# Single replacements in a nanobody directed at a Cohnella IDEAL domain-containing protein

The starting design was a 119-residue nanobody (VHH), modelled with its three CDR loops and part of its framework lying against a mostly helical surface of an IDEAL domain-containing protein from Cohnella. Nothing was measured in the laboratory: all structures and outcomes were computed. Residues are numbered sequentially along each chain, without an antibody numbering scheme.

Target sequence: MNRYEKRIDGLRAVEVLCYSVCLHLLIEEQRANLAAKAALIDLYADERFWELEGRDRECRVRQLAVSRSIQAMQNR

Starting design: DVQLVESGGGLVQAGGSLRLSCAASGFTGPPRLMYWGRQAPGKGREWVSGIVPRTGFIYYADSVKGRFTISRDNAKNTLYLQMNNLKPEDTALYYCARKDRSRGGSLYWGQGTQVTVSS

A model of the two together, with the target as the first chain:
Amino acid sequence: MNRYEKRIDGLRAVEVLCYSVCLHLLIEEQRANLAAKAALIDLYADERFWELEGRDRECRVRQLAVSRSIQAMQNR
Amino acid sequence: DVQLVESGGGLVQAGGSLRLSCAASGFTGPPRLMYWGRQAPGKGREWVSGIVPRTGFIYYADSVKGRFTISRDNAKNTLYLQMNNLKPEDTALYYCARKDRSRGGSLYWGQGTQVTVSS
Repeated sequence: MNRYEKRIDGLRAVEVLCYSVCLHLLIEEQRANLAAKAALIDLYADERFWELEGRDRECRVRQLAVSRSIQAMQNR
Repeated sequence: DVQLVESGGGLVQAGGSLRLSCAASGFTGPPRLMYWGRQAPGKGREWVSGIVPRTGFIYYADSVKGRFTISRDNAKNTLYLQMNNLKPEDTALYYCARKDRSRGGSLYWGQGTQVTVSS
């Protein structure tokens, strides 16, 4: 599996967590989905995410999901 | 009815410390999210630190991690931000915000408290 494929698998492994955080904060599924997609794009570009494992990686996911959810709240 | 009131801001020299407080009143349900944000003159709002009470997760913006500590006192319905090793770039209007679980997810925030860090 090449580096690109490993990274895509890595993002897929955290999609449910990312969406769950956004849904809890935003309540509405469509808003949560948009924020989660934005957070996943941020995670892909984040050098720290790719260097982390286990709980530290999970914390980074939650941080970016919360950040995008707060931005969505502010735009309303 | 609902109110968030920040206090503890002021003028401090670089390297100094301040402790902000945010007193909440009138809320009838548990919070979904509580956070501190800040806005420097001519800039957009930036989140600083927050708590998600359901999971106990605490998060910090990268720019303040290791220097700022968020905490809460549920008995006093108060959110705190301890700010250490302050830098001129921390100068901003600091506000607390709360999204309630029982009010359909409305976001409330206070008027803010000014923090000015001189070099």

In CDR1, binder R32 lay against target H24, L25 and I27 and hydrogen-bonded to both the backbone and side chain of H24. Binder L33 met a hydrophobic patch formed by target L25, I70 and M73, parts of which were also covered by binder Y35, W47, Y59, K99 and L107. Binder K99 sat near the like-charged target R31. The framework added polar contacts: binder W47, Y60 and Y95 hydrogen-bonded to target S67, Q63 and Q74, respectively, and binder D62 formed salt bridges with target R48 and R60.

Each replacement was made in the best binder so far, called the reference, which was initially the starting design.

## 1. L33→R

Against the reference, L33→R was predicted to leave the nanobody a far poorer binder. Leucine had rested on target L25, I70 and M73, whereas the arginine variant could not be placed reliably on the target. Burying a charged group against this nonpolar patch was probably costly.

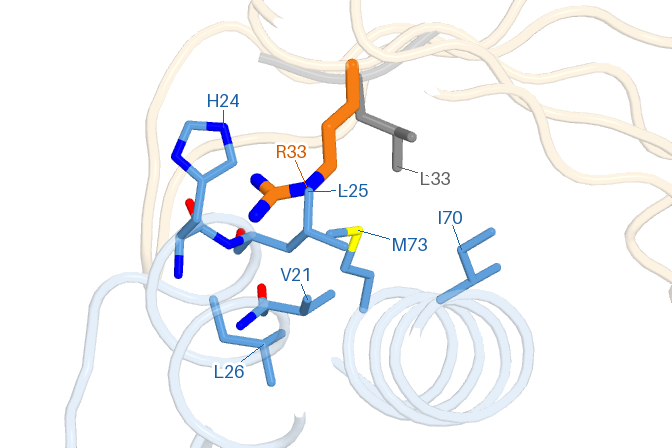
L33→R overlaid on the earlier design's pose, with the old side chain in gray, the new one in orange and target residues, including L25, I70 and M73, in blue. These views use one predicted model apiece and draw its polar contacts as dashes; the discussion ignores those that don't recur across predictions.

## 2. V52→H

The predicted effect of V52→H on binding was strongly negative. This CDR2 valine had only grazed target H24 and V66, and the variant had no dependable binding geometry, so the contacts did not explain the loss. The larger, more polar ring may have crowded neighbouring side chains.

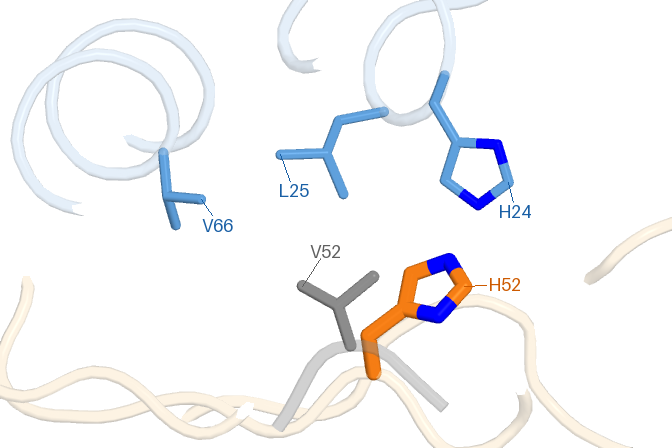
V52→H beside target H24, L25 and V66.

## 3. L33→K

Following L33→K, the nanobody was expected to bind much more weakly. No well-defined complex emerged once lysine took the place of the leucine on target L25, I70 and M73. As with arginine, a long aliphatic stem apparently could not offset a positive charge at this hydrophobic site.

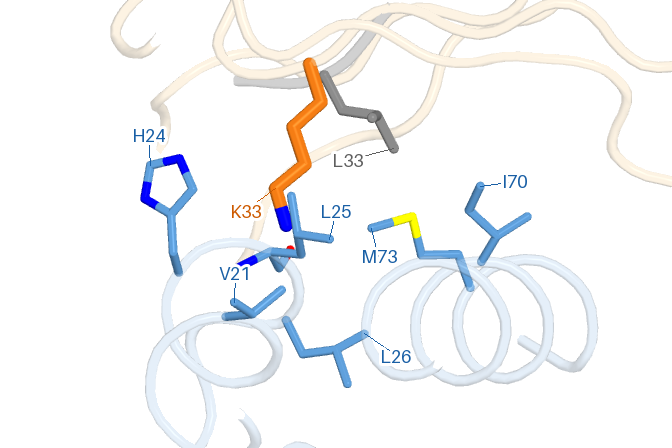
L33→K overlaid on the earlier pose, near target L25, I70 and M73.

## 4. L33→M

With L33→M, the binder was predicted to outperform the reference. Methionine kept the contacts with target L25 and I70 but not M73. Elsewhere, binder R32 lost its hydrogen bond to the target H24 side chain, and binder F57 lost contact with target C59. These losses did not account for the gain, although a flexible nonpolar chain may have fitted the patch more comfortably than branched leucine. This variant became the reference.

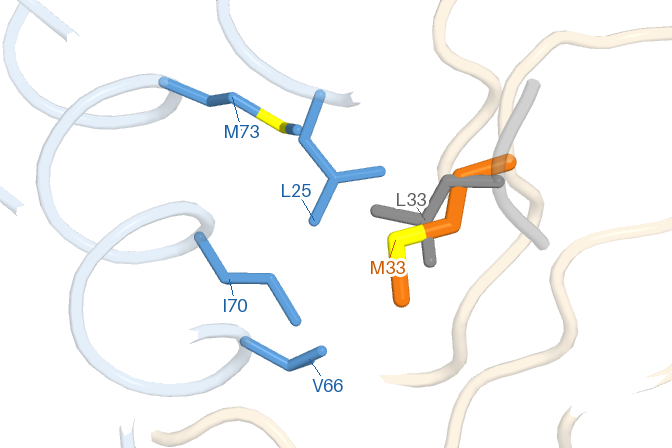
L33→M among target L25, V66, I70 and M73.

## 5. Y59→W

Compared with the reference, Y59→W produced far looser predicted binding. In the reference, this CDR2 tyrosine lay along target R62, Q63 and V66; with tryptophan, the binder's position was uncertain. Aromatic character alone seemed insufficient, perhaps because the indole was too broad for this helical surface or lacked the hydroxyl.

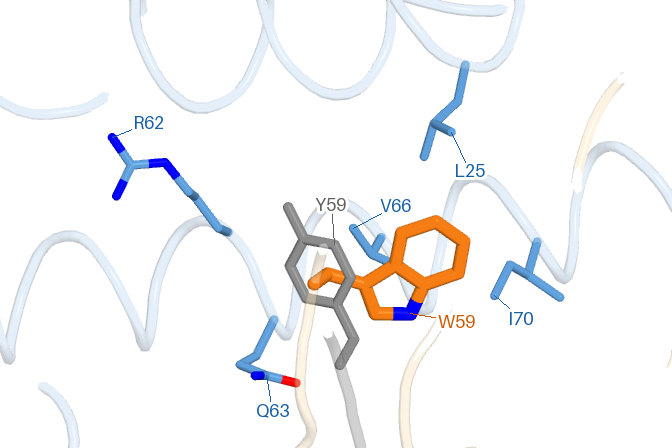
Y59→W beside target R62, Q63 and V66.

## 6. K99→W

K99→W was predicted to leave the nanobody about as good a binder as the reference. The CDR3 lysine had touched target M73 while lying close to target R31. Tryptophan removed that pairing of like charges, hydrogen-bonded to the target L25 backbone and contacted target M73 and R76. The backbone of binder G104 also gained a hydrogen bond to target R76, but binder R32 no longer packed against target H24. Gains and losses may have cancelled, and lysine was retained.

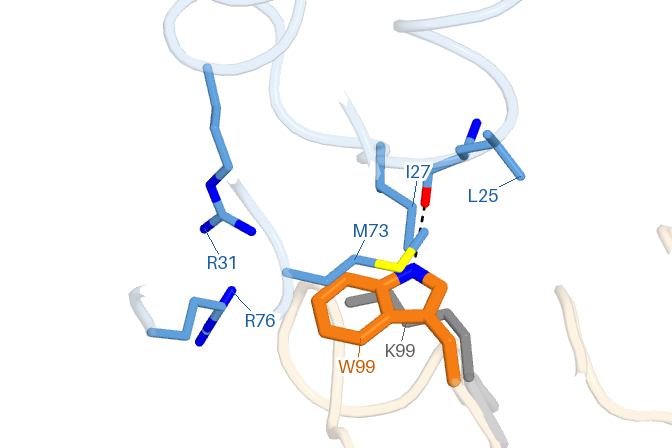
K99→W with target L25, R31, M73 and R76.

## 7. K99→M

The computed effect of K99→M on binding was negative. Methionine preserved the contact with target M73 and added target L25. Binder W47 reached target V66 and the binder G104 backbone bonded to target R76, while binder Y59 lost target Q63. Removing the charge near target R31 was apparently not enough in itself, and methionine lacked tryptophan's hydrogen bond to the target backbone.

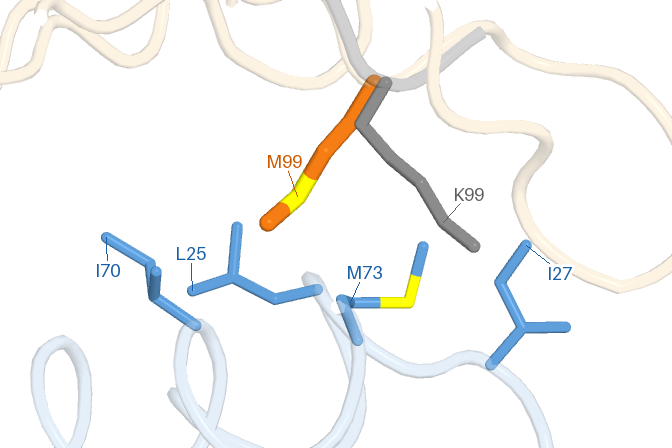
K99→M with target L25, I27, I70 and M73.

## 8. M33→W

After M33→W, modelled binding was much weaker. Methionine had fitted against target L25 and I70, but the tryptophan variant yielded no trustworthy arrangement. Since both residues are hydrophobic, the result suggested a limit on size or shape that the rigid indole exceeded.

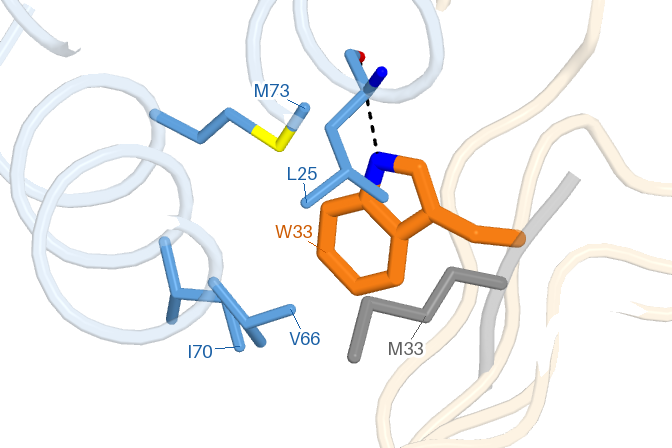
M33→W among target L25, V66, I70 and M73.

## 9. Y35→E

The Y35→E variant was predicted to underperform the reference by a wide margin. This CDR1 tyrosine had covered target I70 and Q74 and hydrogen-bonded to the latter. The variant's contacts could not be assigned, but glutamate plausibly removed a broad packing surface while bringing a charge next to nonpolar target I70.

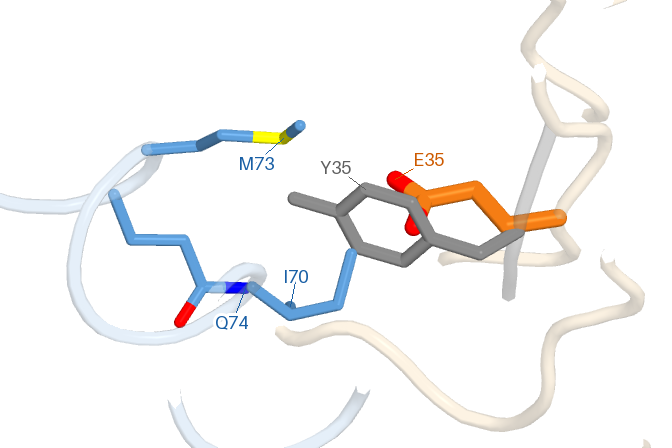
Y35→E facing target I70, M73 and Q74.

## 10. G104→N

Relative to the reference, G104→N produced roughly equivalent predicted binding. The CDR3 glycine had only brushed target I27, and asparagine made similarly marginal contact with target E28. Binder R32 also lost its packing against target H24. A side chain at this peripheral position seemed to add little, and glycine was kept.

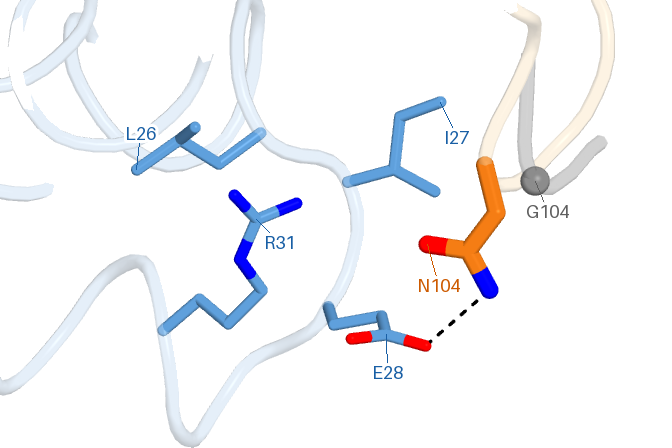
G104→N near target I27, E28 and R31.

## 11. L107→F

L107→F was predicted to make the nanobody a much poorer binder than the reference. The CDR3 leucine had sat against target M73 and Q74, whereas the variant found no convincing position. Phenylalanine preserved hydrophobicity, so its larger, flat ring was the likelier source of the difficulty.

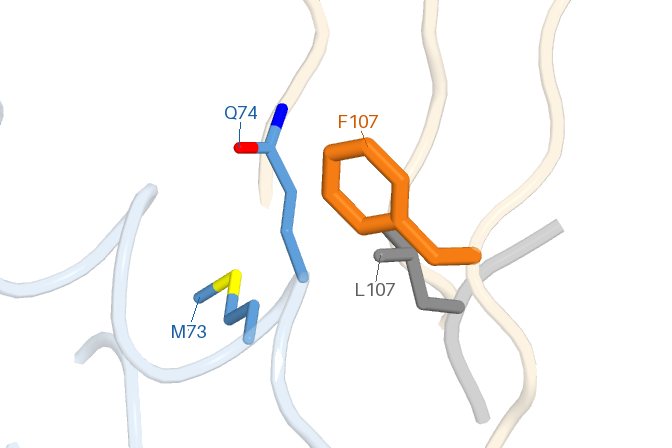
L107→F beside target M73 and Q74.

## 12. Y59→H

The modelled effect of Y59→H on binding was strongly negative. Tyrosine had spanned target R62, Q63 and V66, and no reliable complex was obtained with histidine. A smaller, more polar ring may have covered target V66 and the aliphatic stems of its neighbours less well.

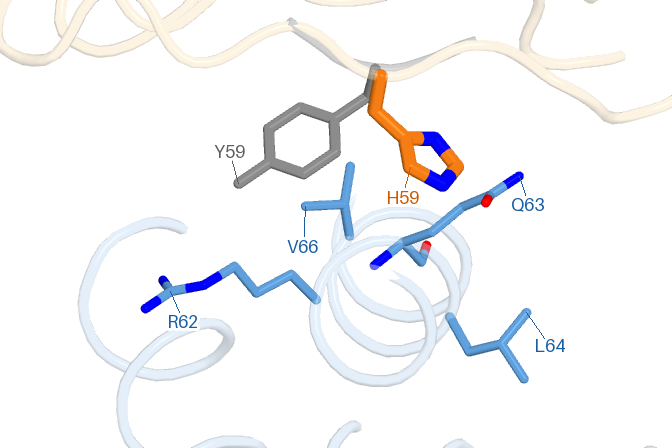
Y59→H overlaid on the earlier pose, near target R62, Q63 and V66.

## 13. R32→Y

Following R32→Y, the nanobody was expected to bind far more weakly. Arginine had stretched across target H24, L25 and I27 and hydrogen-bonded to the H24 backbone. The variant's placement was unresolved, but a rigid aromatic ring may have been a poor match for this site, where a target helix gives way to a loop.

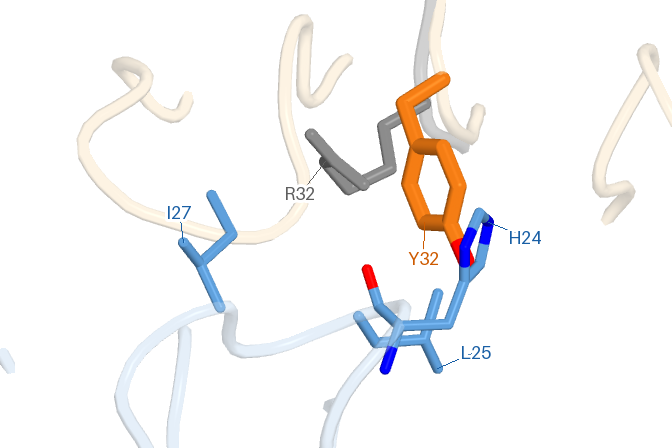
R32→Y overlaid on the earlier pose, near target H24, L25 and I27.

## 14. Y59→N

With Y59→N, the binder fell far short of the reference in predicted binding. No credible interface was modelled in the absence of the tyrosine lying on target R62, Q63 and V66. Asparagine can form hydrogen bonds, but it was probably too short and polar to cover the same stretch of helix.

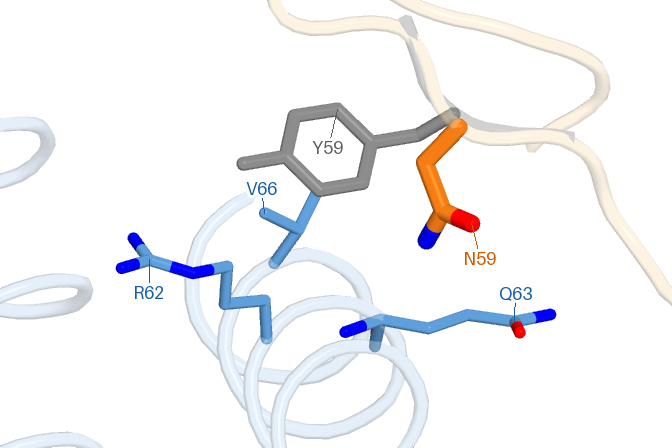
Y59→N overlaid on the earlier pose, beside target R62, Q63 and V66.

## 15. R32→I

Compared with the reference, R32→I produced tighter predicted binding. Isoleucine gave up arginine's hydrogen bond to the target H24 backbone but maintained contact with target H24, L25 and I27. That bond therefore appeared dispensable, and a compact aliphatic group probably suited these largely nonpolar neighbours better than arginine or tyrosine. The design carrying I32 and M33 became the reference.

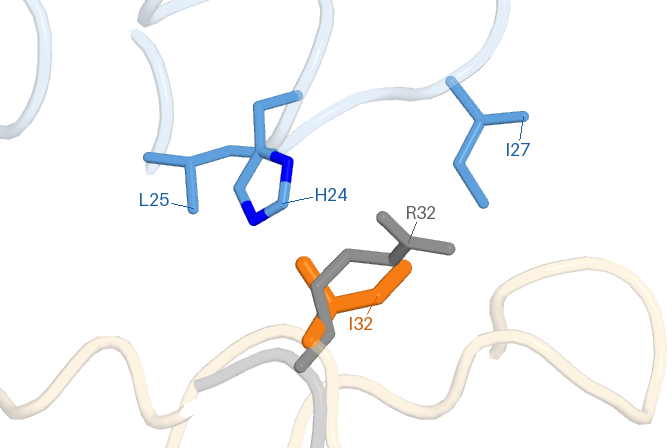
R32→I against target H24, L25 and I27.

## 16. Y59→R

Against the reference, Y59→R was predicted to yield a far poorer binder. Tyrosine had still rested on target R62, Q63 and V66, and the variant could not be positioned with confidence. Repulsion from target R62 may have contributed, although the losses with tryptophan, histidine and asparagine pointed more generally to a need for tyrosine's particular shape and chemistry.

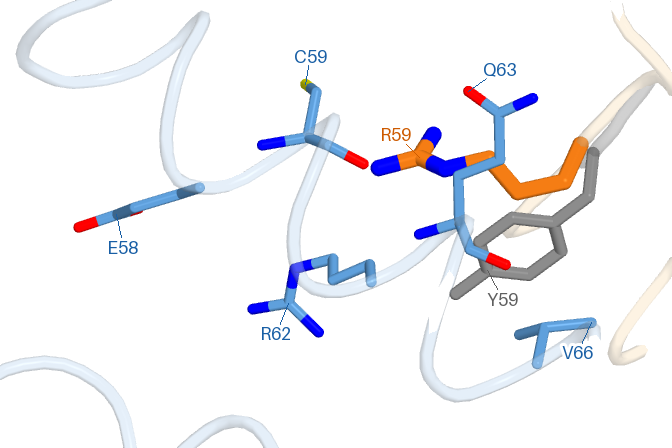
Y59→R overlaid on the earlier pose, near target E58, R62, Q63 and V66.

## 17. I32→V

The predicted effect of I32→V on binding was approximately neutral. Valine, shorter by one carbon, stayed against target H24 and L25 but no longer reached target I27. That outer contact seemed to matter little so long as a branched nonpolar residue occupied the site. Isoleucine remained in the reference.

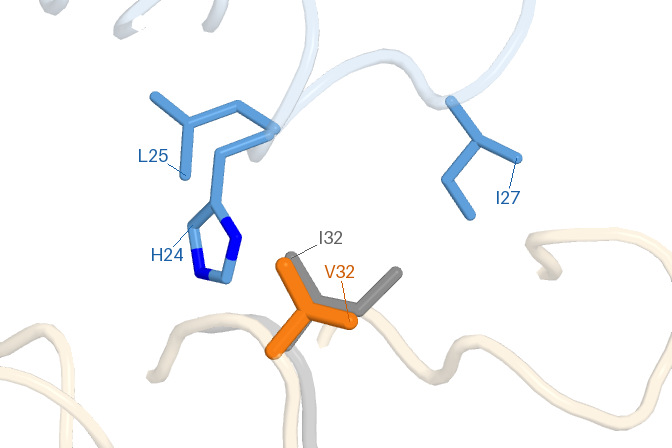
I32→V with target H24, L25 and I27.

## 18. K99→W

Following K99→W, now made alongside binder I32, the nanobody was predicted to bind much more strongly. Tryptophan again kept lysine's contact with target M73, removed the charge near target R31 and hydrogen-bonded to the target L25 backbone. More of CDR3 engaged as well: binder R101 met target I27, and the backbones of binder R103 and G104 bonded to target R76 and R31, respectively. Binder Y59 lost contact with target Q63.

The same replacement had been about neutral in trial 6, where the only difference was arginine at binder position 32. Isoleucine there may have allowed CDR3 to settle around target L25 and I27. The replacement was carried forward.

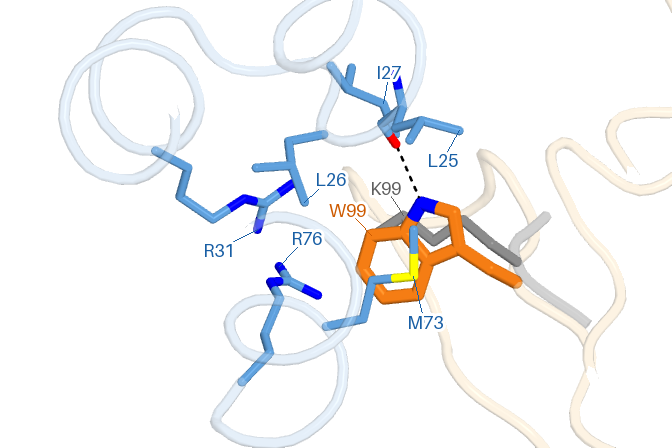
K99→W with target L25, I27, R31, M73 and R76.

## The final design and the target's preferences

The best design combined R32→I/L33→M/K99→W. Its interface was modelled with confidence, and its predicted binding was far better than that of the starting design.

Final design: DVQLVESGGGLVQAGGSLRLSCAASGFTGPPIMMYWGRQAPGKGREWVSGIVPRTGFIYYADSVKGRFTISRDNAKNTLYLQMNNLKPEDTALYYCARWDRSRGGSLYWGQGTQVTVSS

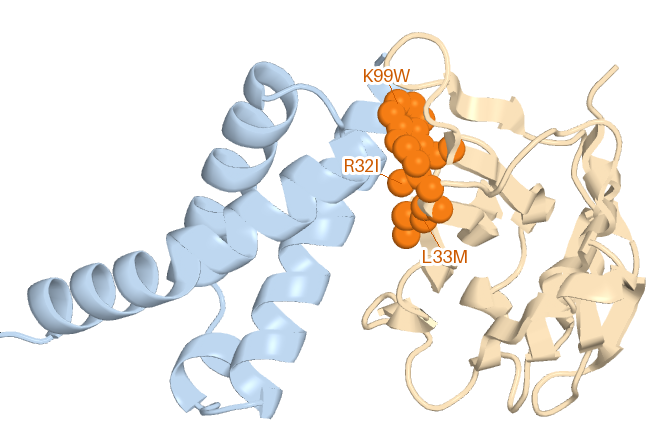
The whole final complex, with the target in pale blue, the binder in pale orange and the side chains from R32→I/L33→M/K99→W as orange spheres.

The predictions favored closely fitted, uncharged side chains over target L25, I70 and M73. In the binder, this meant isoleucine or valine at position 32, methionine ahead of leucine at 33, and tryptophan at 99, where it combined packing with a hydrogen bond to the target backbone. Tryptophan's advantage appeared with I32 and not with R32, so these positions are best chosen together. Tyrosines at 35 and 59, valine at 52 and leucine at 107 were preferred to every alternative tried. The polar contacts of binder W47, Y60, D62 and Y95 persisted in the final design, although their importance was not tested.

The predictions argued against charge at binder positions 33 and 35, against the bulkier rings tried at 32, 33, 52 and 107, and against replacing Y59. Methionine at 99, tried only alongside R32, was also disfavored. Overall, they favored nonpolar packing matched in size and shape to each site, with hydrogen bonds and salt bridges around it.